Nanobody substitutions against a pre-rRNA-processing protein TSR2 homolog

Target, the TSR2 homolog from Pentapetalae: MEPINVEKSRHGCLEQGISAVLSRWNGLEMAVQNQWGGRDSTRKAQQLSADILSWFSQSKAPPYVEDLENLLHERMLLSFNTDIEDGSIEEISNLNLECGRTIDDCT

Starting nanobody, numbered sequentially along the chain: QVQLVESGGGLVQAGGSLRLSCAASGITFSDVSMAWYRQDPGKQRALVARIYRNGPTIYDDSVKGRFTISRDNAKNTVHLQMNSLKPEDTAVYYCNAYDYYYRRDYWGQGTQVTVSS

In silico complex, binder last:
């Protein structure tokens, strides 16, 4: 067993999963492409990915989906001045939670 | 009859520290997320830091590494430790509680933080 870097390997896998989920989020893609967050729109989207990853790393119990929905909603409103109401926040939140549940399946 | 009462604001020189506190009453503290917001004159309130019910925290980029949010569920308090303060940190700081069941924000009255150069 190689305990060195096992946690880093799982962290990298989770990061890739979160990034993949966010890359499929049309609302975020539109916000970045149209620079609704200003010149820093790409960096703000990268920060969102980092915030979700940090959120999972800090959770000591199964996270509530509502907390992640609130994080996503708040970031879109504050970083991109965008109020997303099309149901995609719930969809993206559930996909990110699935990433956290399946981290051991990463190879 | 939810009340959020901030304290700990004041005047401090750049490089200094302040610790903001917010005492909550009239809510079930374990059911809410707690946050600190700031407001500059003529602007909307902006999130500084949030701490969720099960412990995760998020921070605005401008304060990461300098500010730490924490909560004490036994005392129904939330704190913001503000280190390495800069003049840009000058603002009115508000305590916020978000109740997920009722989908409602509660706000304190605000405490002024002023950082002199």
């Amino acid at each position: 067993m190689e305990p060195i870097n096992v946690e880093k390997s799982r962290h990298g896998c989770l990061e890739q999963g979160i990034s993949a989920v966010l890359s499929r989020w049309n609302g975020l893609e539109m916000a970045v492409q149209n620079q609704w967050g200003g010149r820093d729109s790409t960096r703000k989207a990268q920060q969102l990915s980092a915030d979700i990853l940090s959120w999972f790393s800090q959770s000591k119990a199964p996270p509530y989906v509502e907390d992640l929905e609130n994080l996503l909603h708040e970031r879109m409103l504050l970083s991109f001045n965008t109020d997303i109401e099309d149901g995609s926040i719930e969809e993206i939140s559930n996909l990110n939670l699935e990433c956290g549940r399946t981290i051991d399946d990463c190879t | 009859q939810v009340q959020l009462v901030e304290s700990g604001g004041g005047l401090v020189q750049a490089g200094g520290s302040l610790r903001l506190s917010c005492a909550a009453s009239g809510i079930t503290f374990s059911d809410v997320s707690m946050a600190w917001y700031r407001q500059d004159p003529g602007k909307q309130r902006a999130l500084v830091a949030r701490i969720y019910r099960n412990g995760p925290t998020i921070y605005d980029d401008s304060v990461k590494g300098r500010f730490t949010i924490s909560r004490d569920n036994a005392k129904n308090t939330v704190h913001l430790q503000m280190n390495s303060l800069k003049p840009e940190d000058t603002a009115v700081y508000y305590c916020n509680a978000y109740d997920y069941y009722y989908r409602r924000d509660y706000w304190g009255q605000g405490t002024q933080v002023t950082v002199s150069s």

All structures and outcomes here are computed predictions, not measurements from an assay.

Variant 1. Are the binder's CDR2 substitutions Y52I, N54E and P56I together enhancing, neutral or detrimental? Prediction: Detrimental. The binder's Y52 lies against target W55 and D67, P56 against target W55, Q58 and S59, and N54 grazes the S59–P63 stretch and D67. The variant has no reliable placement, perhaps because it loses an aromatic ring and brings an acid near D67. The starting design remains the baseline.

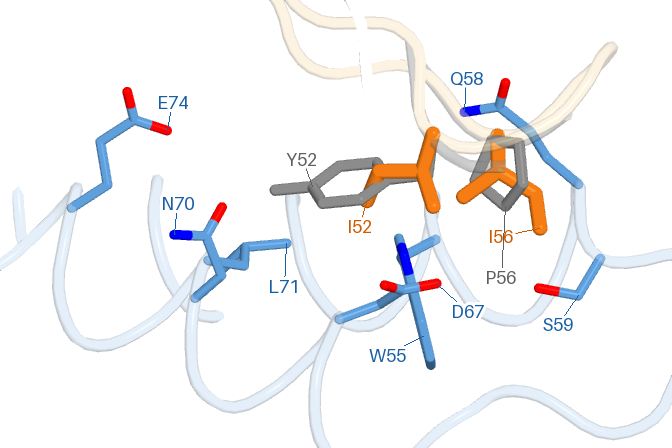
P56I and Y52I, laid onto the earlier pose near target W55, Q58, S59 and D67, with old side chains gray, new ones orange and target residues blue. The close-ups each come from a single predicted structure, whose polar contacts are dashed; the text counts only contacts that most of the models share.

Variant 2. Suppose I58Y and Y59R are introduced into CDR2. What happens to binding? Prediction: It probably weakens. Both original residues brush target R75, and I58 also brushes target L71. The model cannot place the variant with confidence. Tyrosine may crowd the site, or the new arginine may repel R75. Neither substitution is kept.

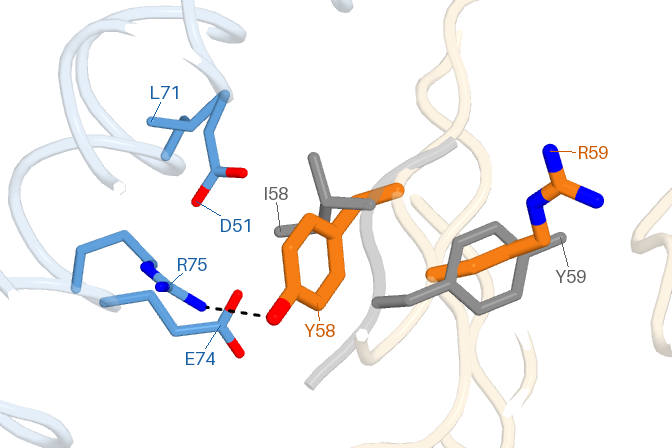
I58Y and Y59R with target D51, L71, E74 and R75.

Variant 3. Do Y59W in CDR2 and Y100N in CDR3 tighten or loosen the modelled complex? Prediction: Neither; it is about the same. Y100 packs against target E66, D67 and N70 and hydrogen-bonds to D67, whereas asparagine only skims E66 and N70. W59 trades a faint touch on target R75 for packing against Q58, so gain and loss may cancel. The baseline stands.

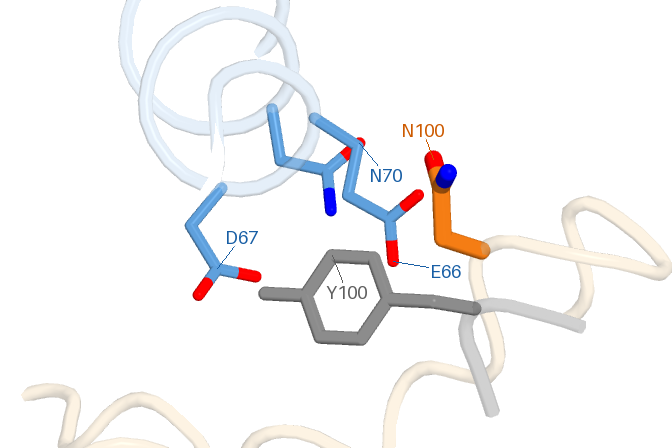
Y100N with target E66, D67 and N70.

Variant 4. How would you classify the combined effect of Y52L, R53L and Y100G on affinity? Prediction: Detrimental. All three original residues engage target D67, with R53 forming a salt bridge to it while resting on target Y64. Leucine and glycine side chains offer neither charge nor hydrogen bonds, which may explain why no dependable pose emerges. The baseline is unchanged.

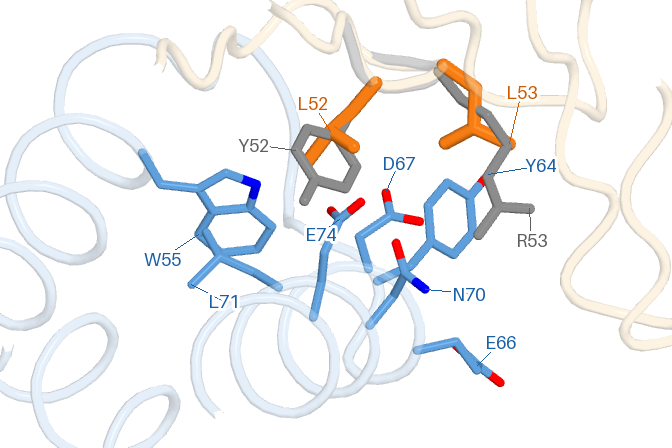
Y52L and R53L, laid onto the earlier pose near target W55, Y64 and D67.

Variant 5. If the binder takes T28I in CDR1 and N54Q in CDR2, how does binding respond? Prediction: It likely improves. Position 28 has no lasting target contact either way. Q54, a methylene longer than asparagine, hydrogen-bonds to the backbone of target P62 and Y64 and packs against P63 and Y64. That reach plausibly outweighs losing the contact of P56 with target Q58 and the bond from Y100 to target D67. Both substitutions enter the baseline.

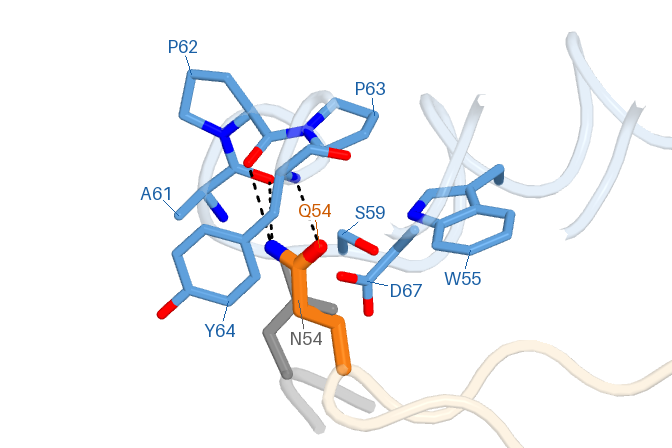
N54Q with target residues including P62, P63 and Y64.

Variant 6. In the model, do the CDR3 substitutions Y98H and Y101K make the complex tighter or looser? Prediction: Tighter. Position 98 only grazes target N70 before and after, and position 101 has no steady partner, so the contacts do not explain the gain. Lysine might suit the acidic target surface nearby. Both are carried forward.

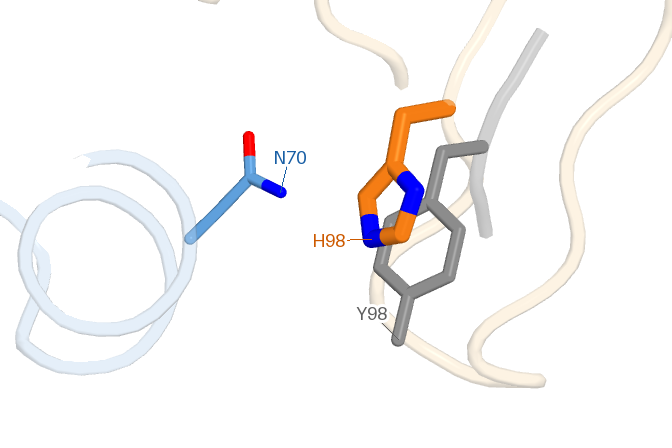
Y98H with target N70.

Variant 7. Is the combination of Y52F, H98K and Y100H enhancing, neutral or detrimental? Prediction: Enhancing. F52 extends its packing from target W55 and D67 to N70 and L71. H100 still covers target E66, D67 and N70, without the bond Y100 makes to N70 in the baseline, and K98 just brushes N70. The binder's R53 gains a salt bridge to target E66 and Q54 a hydrogen bond to target W55, though Y37 loses its bond to target E74. The credit cannot be divided, and all three join the baseline.

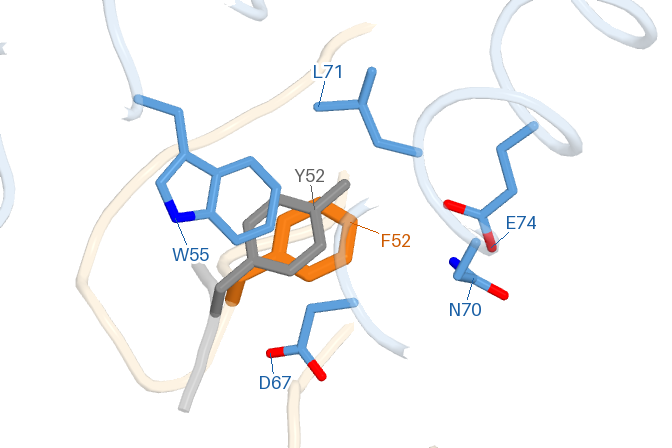
Y52F with target W55, D67, N70, L71 and E74.

Variant 8. Suppose R50Y and Q54Y in CDR2 are combined with K101Y. What becomes of binding? Prediction: It probably weakens sharply. In the baseline, R50 forms a salt bridge with target E74, Q54 bonds to target W55 and the loop backbone, and K101 rests against target E66. The variant cannot be placed reliably. Lost positive charge and a bulky ring at the loop are both plausible causes. The baseline stays.

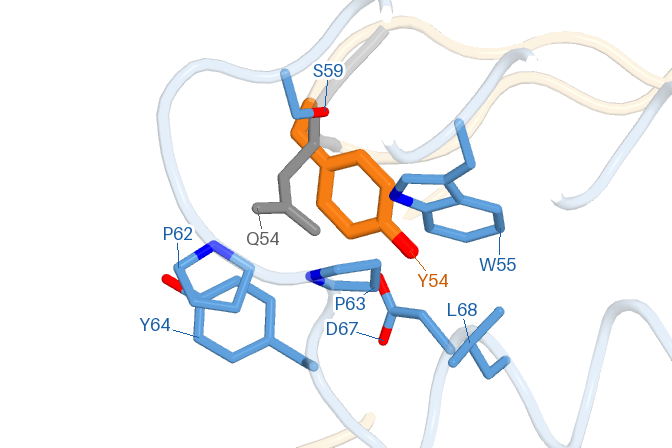
Q54Y, laid onto the earlier pose near target W55, P62, P63 and Y64.

Variant 9. Do Q54N and H100Y tighten or loosen the modelled complex? Prediction: They loosen it greatly. N54 bonds to target S59 instead of W55 and the backbone of P62 and Y64, suggesting it is too short to reach them. Y100 adds a hydrogen bond to target N70, but R53 loses its salt bridge to target E66. Neither is adopted.

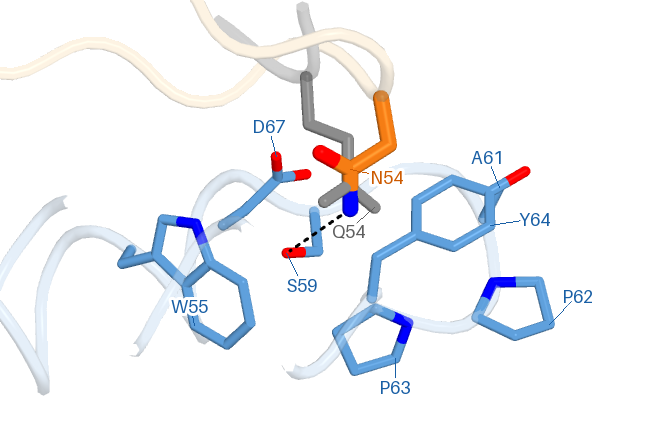
Q54N with target W55, S59, P62 and Y64.

Variant 10. Which class fits F52Y with K98H: enhancing, neutral or detrimental? Prediction: Detrimental. Y52 keeps the ring's packing and adds hydrogen bonds to target N70 and E74, while position 98 still barely reaches N70. However, the binder's D60 leaves target L78, and H100 leaves target E66. These losses, or removing a positive charge, may outweigh the new bonds. The baseline holds.

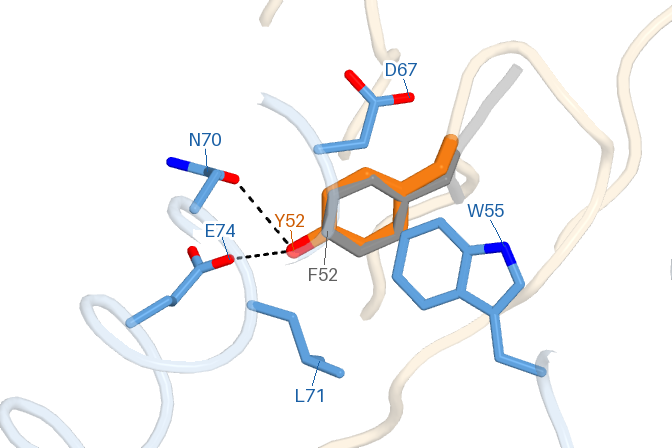
F52Y with target W55, D67, N70, L71 and E74.

Variant 11. Suppose F52Y is paired with I58L. What happens to binding? Prediction: It likely improves. Y52 retains its packing and hydrogen-bonds to target N70 and the backbone of L71. L58, branching farther from the backbone than isoleucine, reaches target L78 as well as L71 and E74, and Q54 regains contact with target P63. Since F52Y also appears in variant 10, its companion substitution seems to matter. This becomes the baseline.

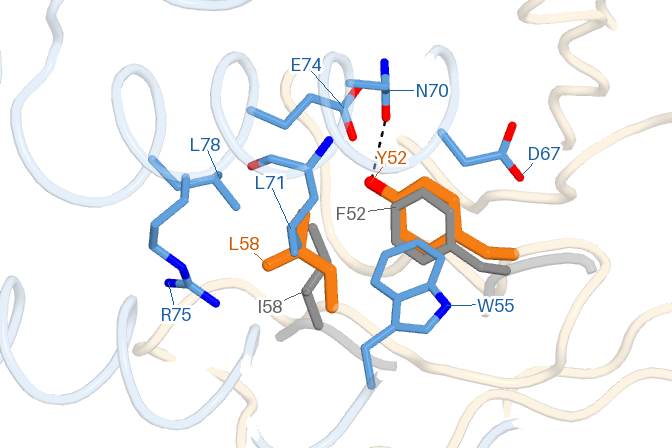
F52Y and I58L with target W55, N70, L71, E74 and L78.

Variant 12. In the model, is the complex tighter or looser with Y52D and Y59H? Prediction: Much looser. Y52 spans target W55, D67, N70 and L71, and Y59 bonds to target R75 through its own backbone. No trustworthy pose results. Aspartate removes the ring and would put negative charge near target D67 and E74, making it the likelier cause. Both are discarded.

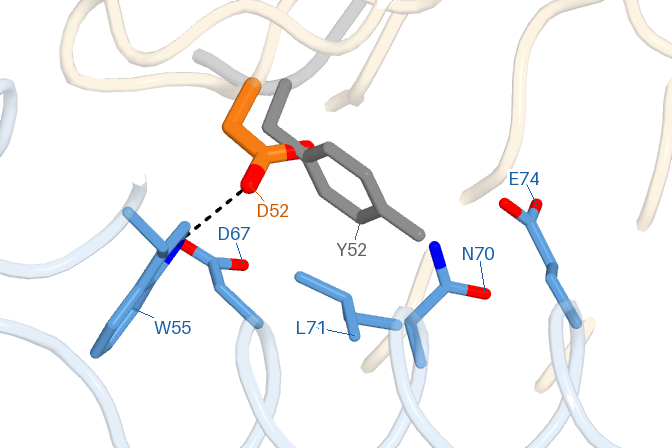
Y52D with target W55, D67, N70, L71 and E74.

Variant 13. Classify R53N together with H100Y: enhancing, neutral or detrimental? Prediction: Strongly detrimental. R53 pairs with target E66 and D67, and H100 packs against the same acids. Short, neutral asparagine cannot form those salt bridges, which may be why the model finds no convincing pose, though Y100 could contribute. The baseline is retained.

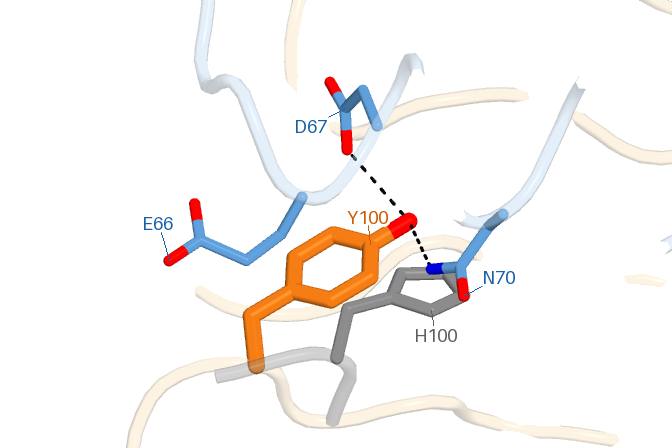
H100Y with target E66, D67 and N70.

Variant 14. If R50S and L58I are introduced, how does binding change? Prediction: It probably falls steeply. S50 hydrogen-bonds to target E74 but loses arginine's salt bridge and packing, and I58 retains only target L71. Y52 swaps its bonds to target N70 and L71 for one to E74 and slips off D67. Hydrogen bonds seem a poor replacement for the charge pair and leucine's reach. Neither substitution is kept.

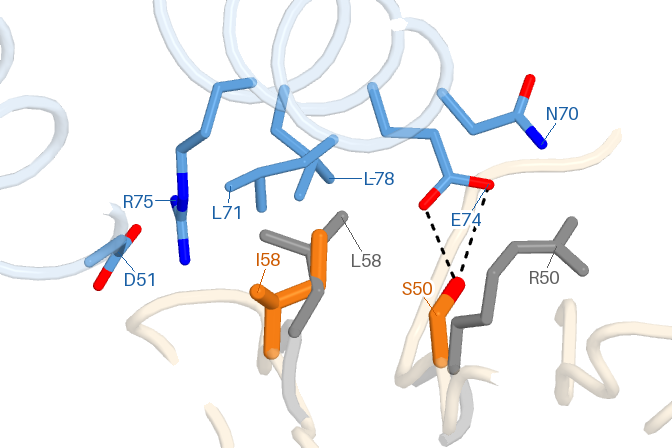
L58I and R50S with target L71, E74, R75 and L78.

Variant 15. Do P56F in CDR2 and H100Y tighten or loosen the computed complex? Prediction: They loosen it considerably. Proline touches only target W55, while phenylalanine also reaches target D51, S54 and L71. Y100 bonds to target N70 but leaves D67, and R53 loses its E66 salt bridge and its packing on D67. The added bulk may displace more valuable contacts. The baseline stands.

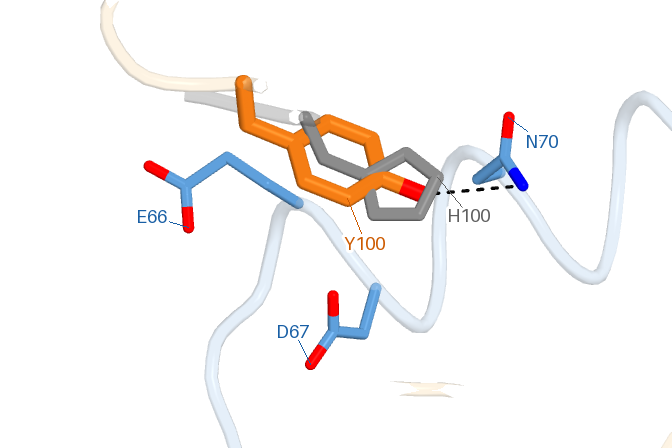
H100Y with target E66, D67 and N70.

Variant 16. On the present baseline, are Q54N and H100Y enhancing, neutral or detrimental? Prediction: Strongly detrimental. As in variant 9, N54 gives up target W55 and the P62–Y64 loop segment, here merely resting against S59. Y100 again bonds to target N70, while R53 stops packing against target D67. The extra bond apparently cannot make up for these losses, and the baseline stays.

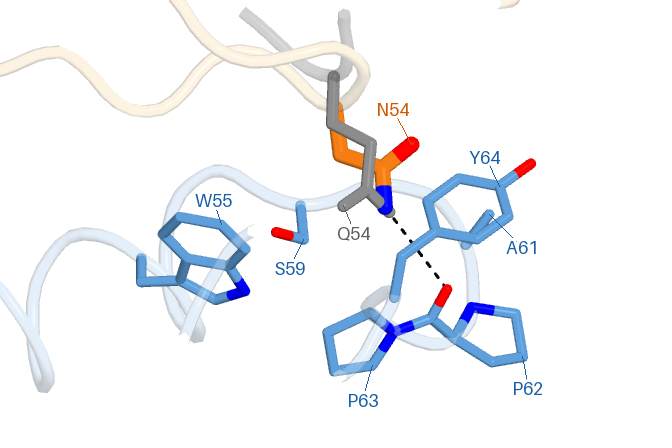
Q54N with target W55, S59, P62, P63 and Y64.

Variant 17. Suppose the binder carries Y52F, R53Y and Y59G. What happens to binding? Prediction: It probably weakens greatly. F52 keeps its packing but lacks the hydroxyl's bonds. Y53 has no stable contact where arginine held target Y64, E66 and D67. G59 loses the bond to target R75, and Q54 its bond to target Y64. Because phenylalanine serves at 52 in an earlier baseline, losing R53 is the stronger suspect. None is carried forward.

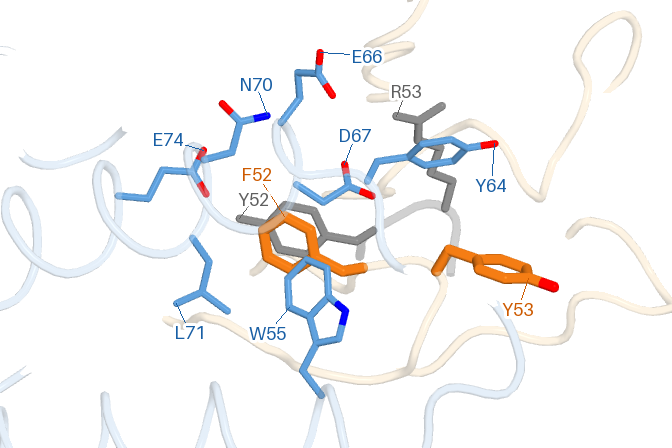
Y52F and R53Y with target W55, Y64, E66 and D67.

Variant 18. Does the modelled complex tighten or loosen with R50G and Y52F? Prediction: It loosens markedly. Glycine removes the side chain that pairs with target E74, phenylalanine removes the hydroxyl that bonds to target N70 and L71, and no reliable pose remains. Given variants 8 and 14, the missing R50 probably matters more. The baseline is unchanged.

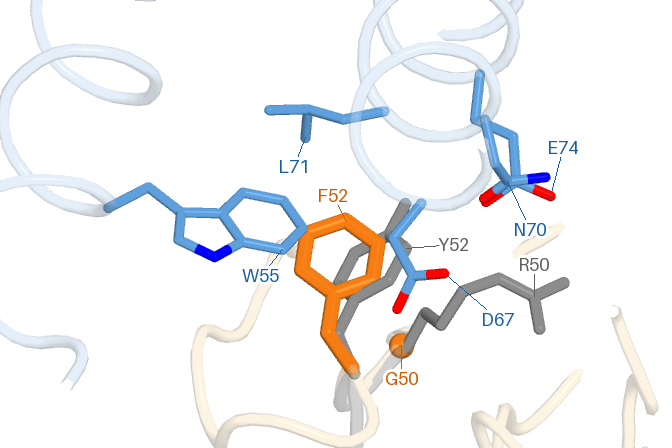
Y52F and R50G, laid onto the earlier pose near target N70, L71 and E74.

Variant 19. How would you classify Q54R combined with H100Y? Prediction: Strongly detrimental. The binder adopts a different pose. R54 abandons target W55 and the loop for a salt bridge with E85 and a bond to the backbone of D83, while Y100 moves from target E66, D67 and N70 to H73. Arginine may fit poorly where glutamine sat. The baseline is kept.

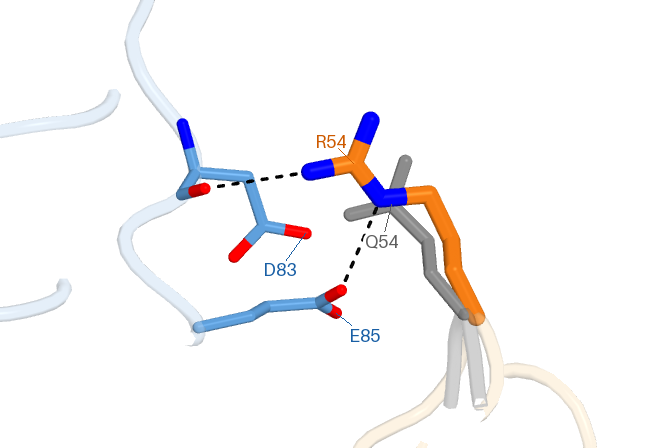
Q54R with target D83 and E85, the old binder laid onto the new pose.

The best design overall is variant 11, predicted to bind far better than the start. It carries T28I, N54Q, I58L, Y98K, Y100H and Y101K, and its interface is modelled with confidence.

Final sequence: QVQLVESGGGLVQAGGSLRLSCAASGIIFSDVSMAWYRQDPGKQRALVARIYRQGPTLYDDSVKGRFTISRDNAKNTVHLQMNSLKPEDTAVYYCNAKDHKYRRDYWGQGTQVTVSS

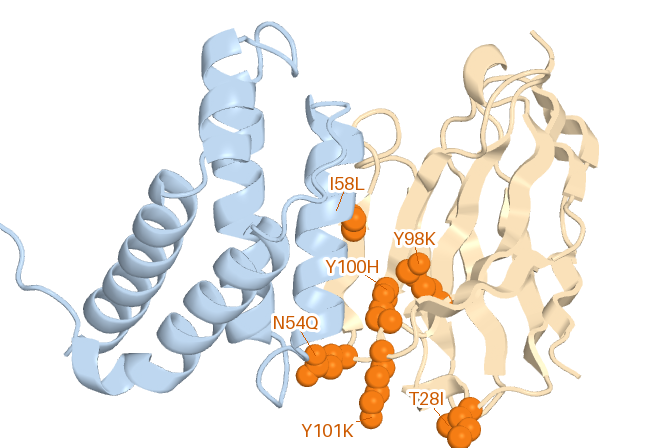
The whole final complex, with the target pale blue, the binder pale orange and side chains that differ from the start as orange spheres.

The predictions favor a binder whose CDR2 meets the target's acidic helix with positive charge: R50 against target E74, and R53 against target E66 and D67. Between them, position 52 suits an aromatic ring lying across target W55, D67, N70 and L71, with tyrosine or phenylalanine both workable. Glutamine at 54 has the length and polarity to bond to the target's loop backbone, and leucine at 58 reaches target L71 and L78.

In CDR3, the predictions favor histidine at 100 and lysines at 98 and 101, although the lysines make little direct contact. The framework adds support, with Y37 bonding to target E74, L47 and D60 resting on target L78, and D61 pairing with target R75.

The predictions discourage removing either arginine, putting an aliphatic or acidic residue at 52, replacing Q54, adding bulk at 56 or returning to tyrosine at 100. Each of these comes with other substitutions, so its individual cost is inferred. Extra hydrogen bonds or packing do not guarantee a better prediction, particularly when the salt bridges or loop contacts are lost in exchange.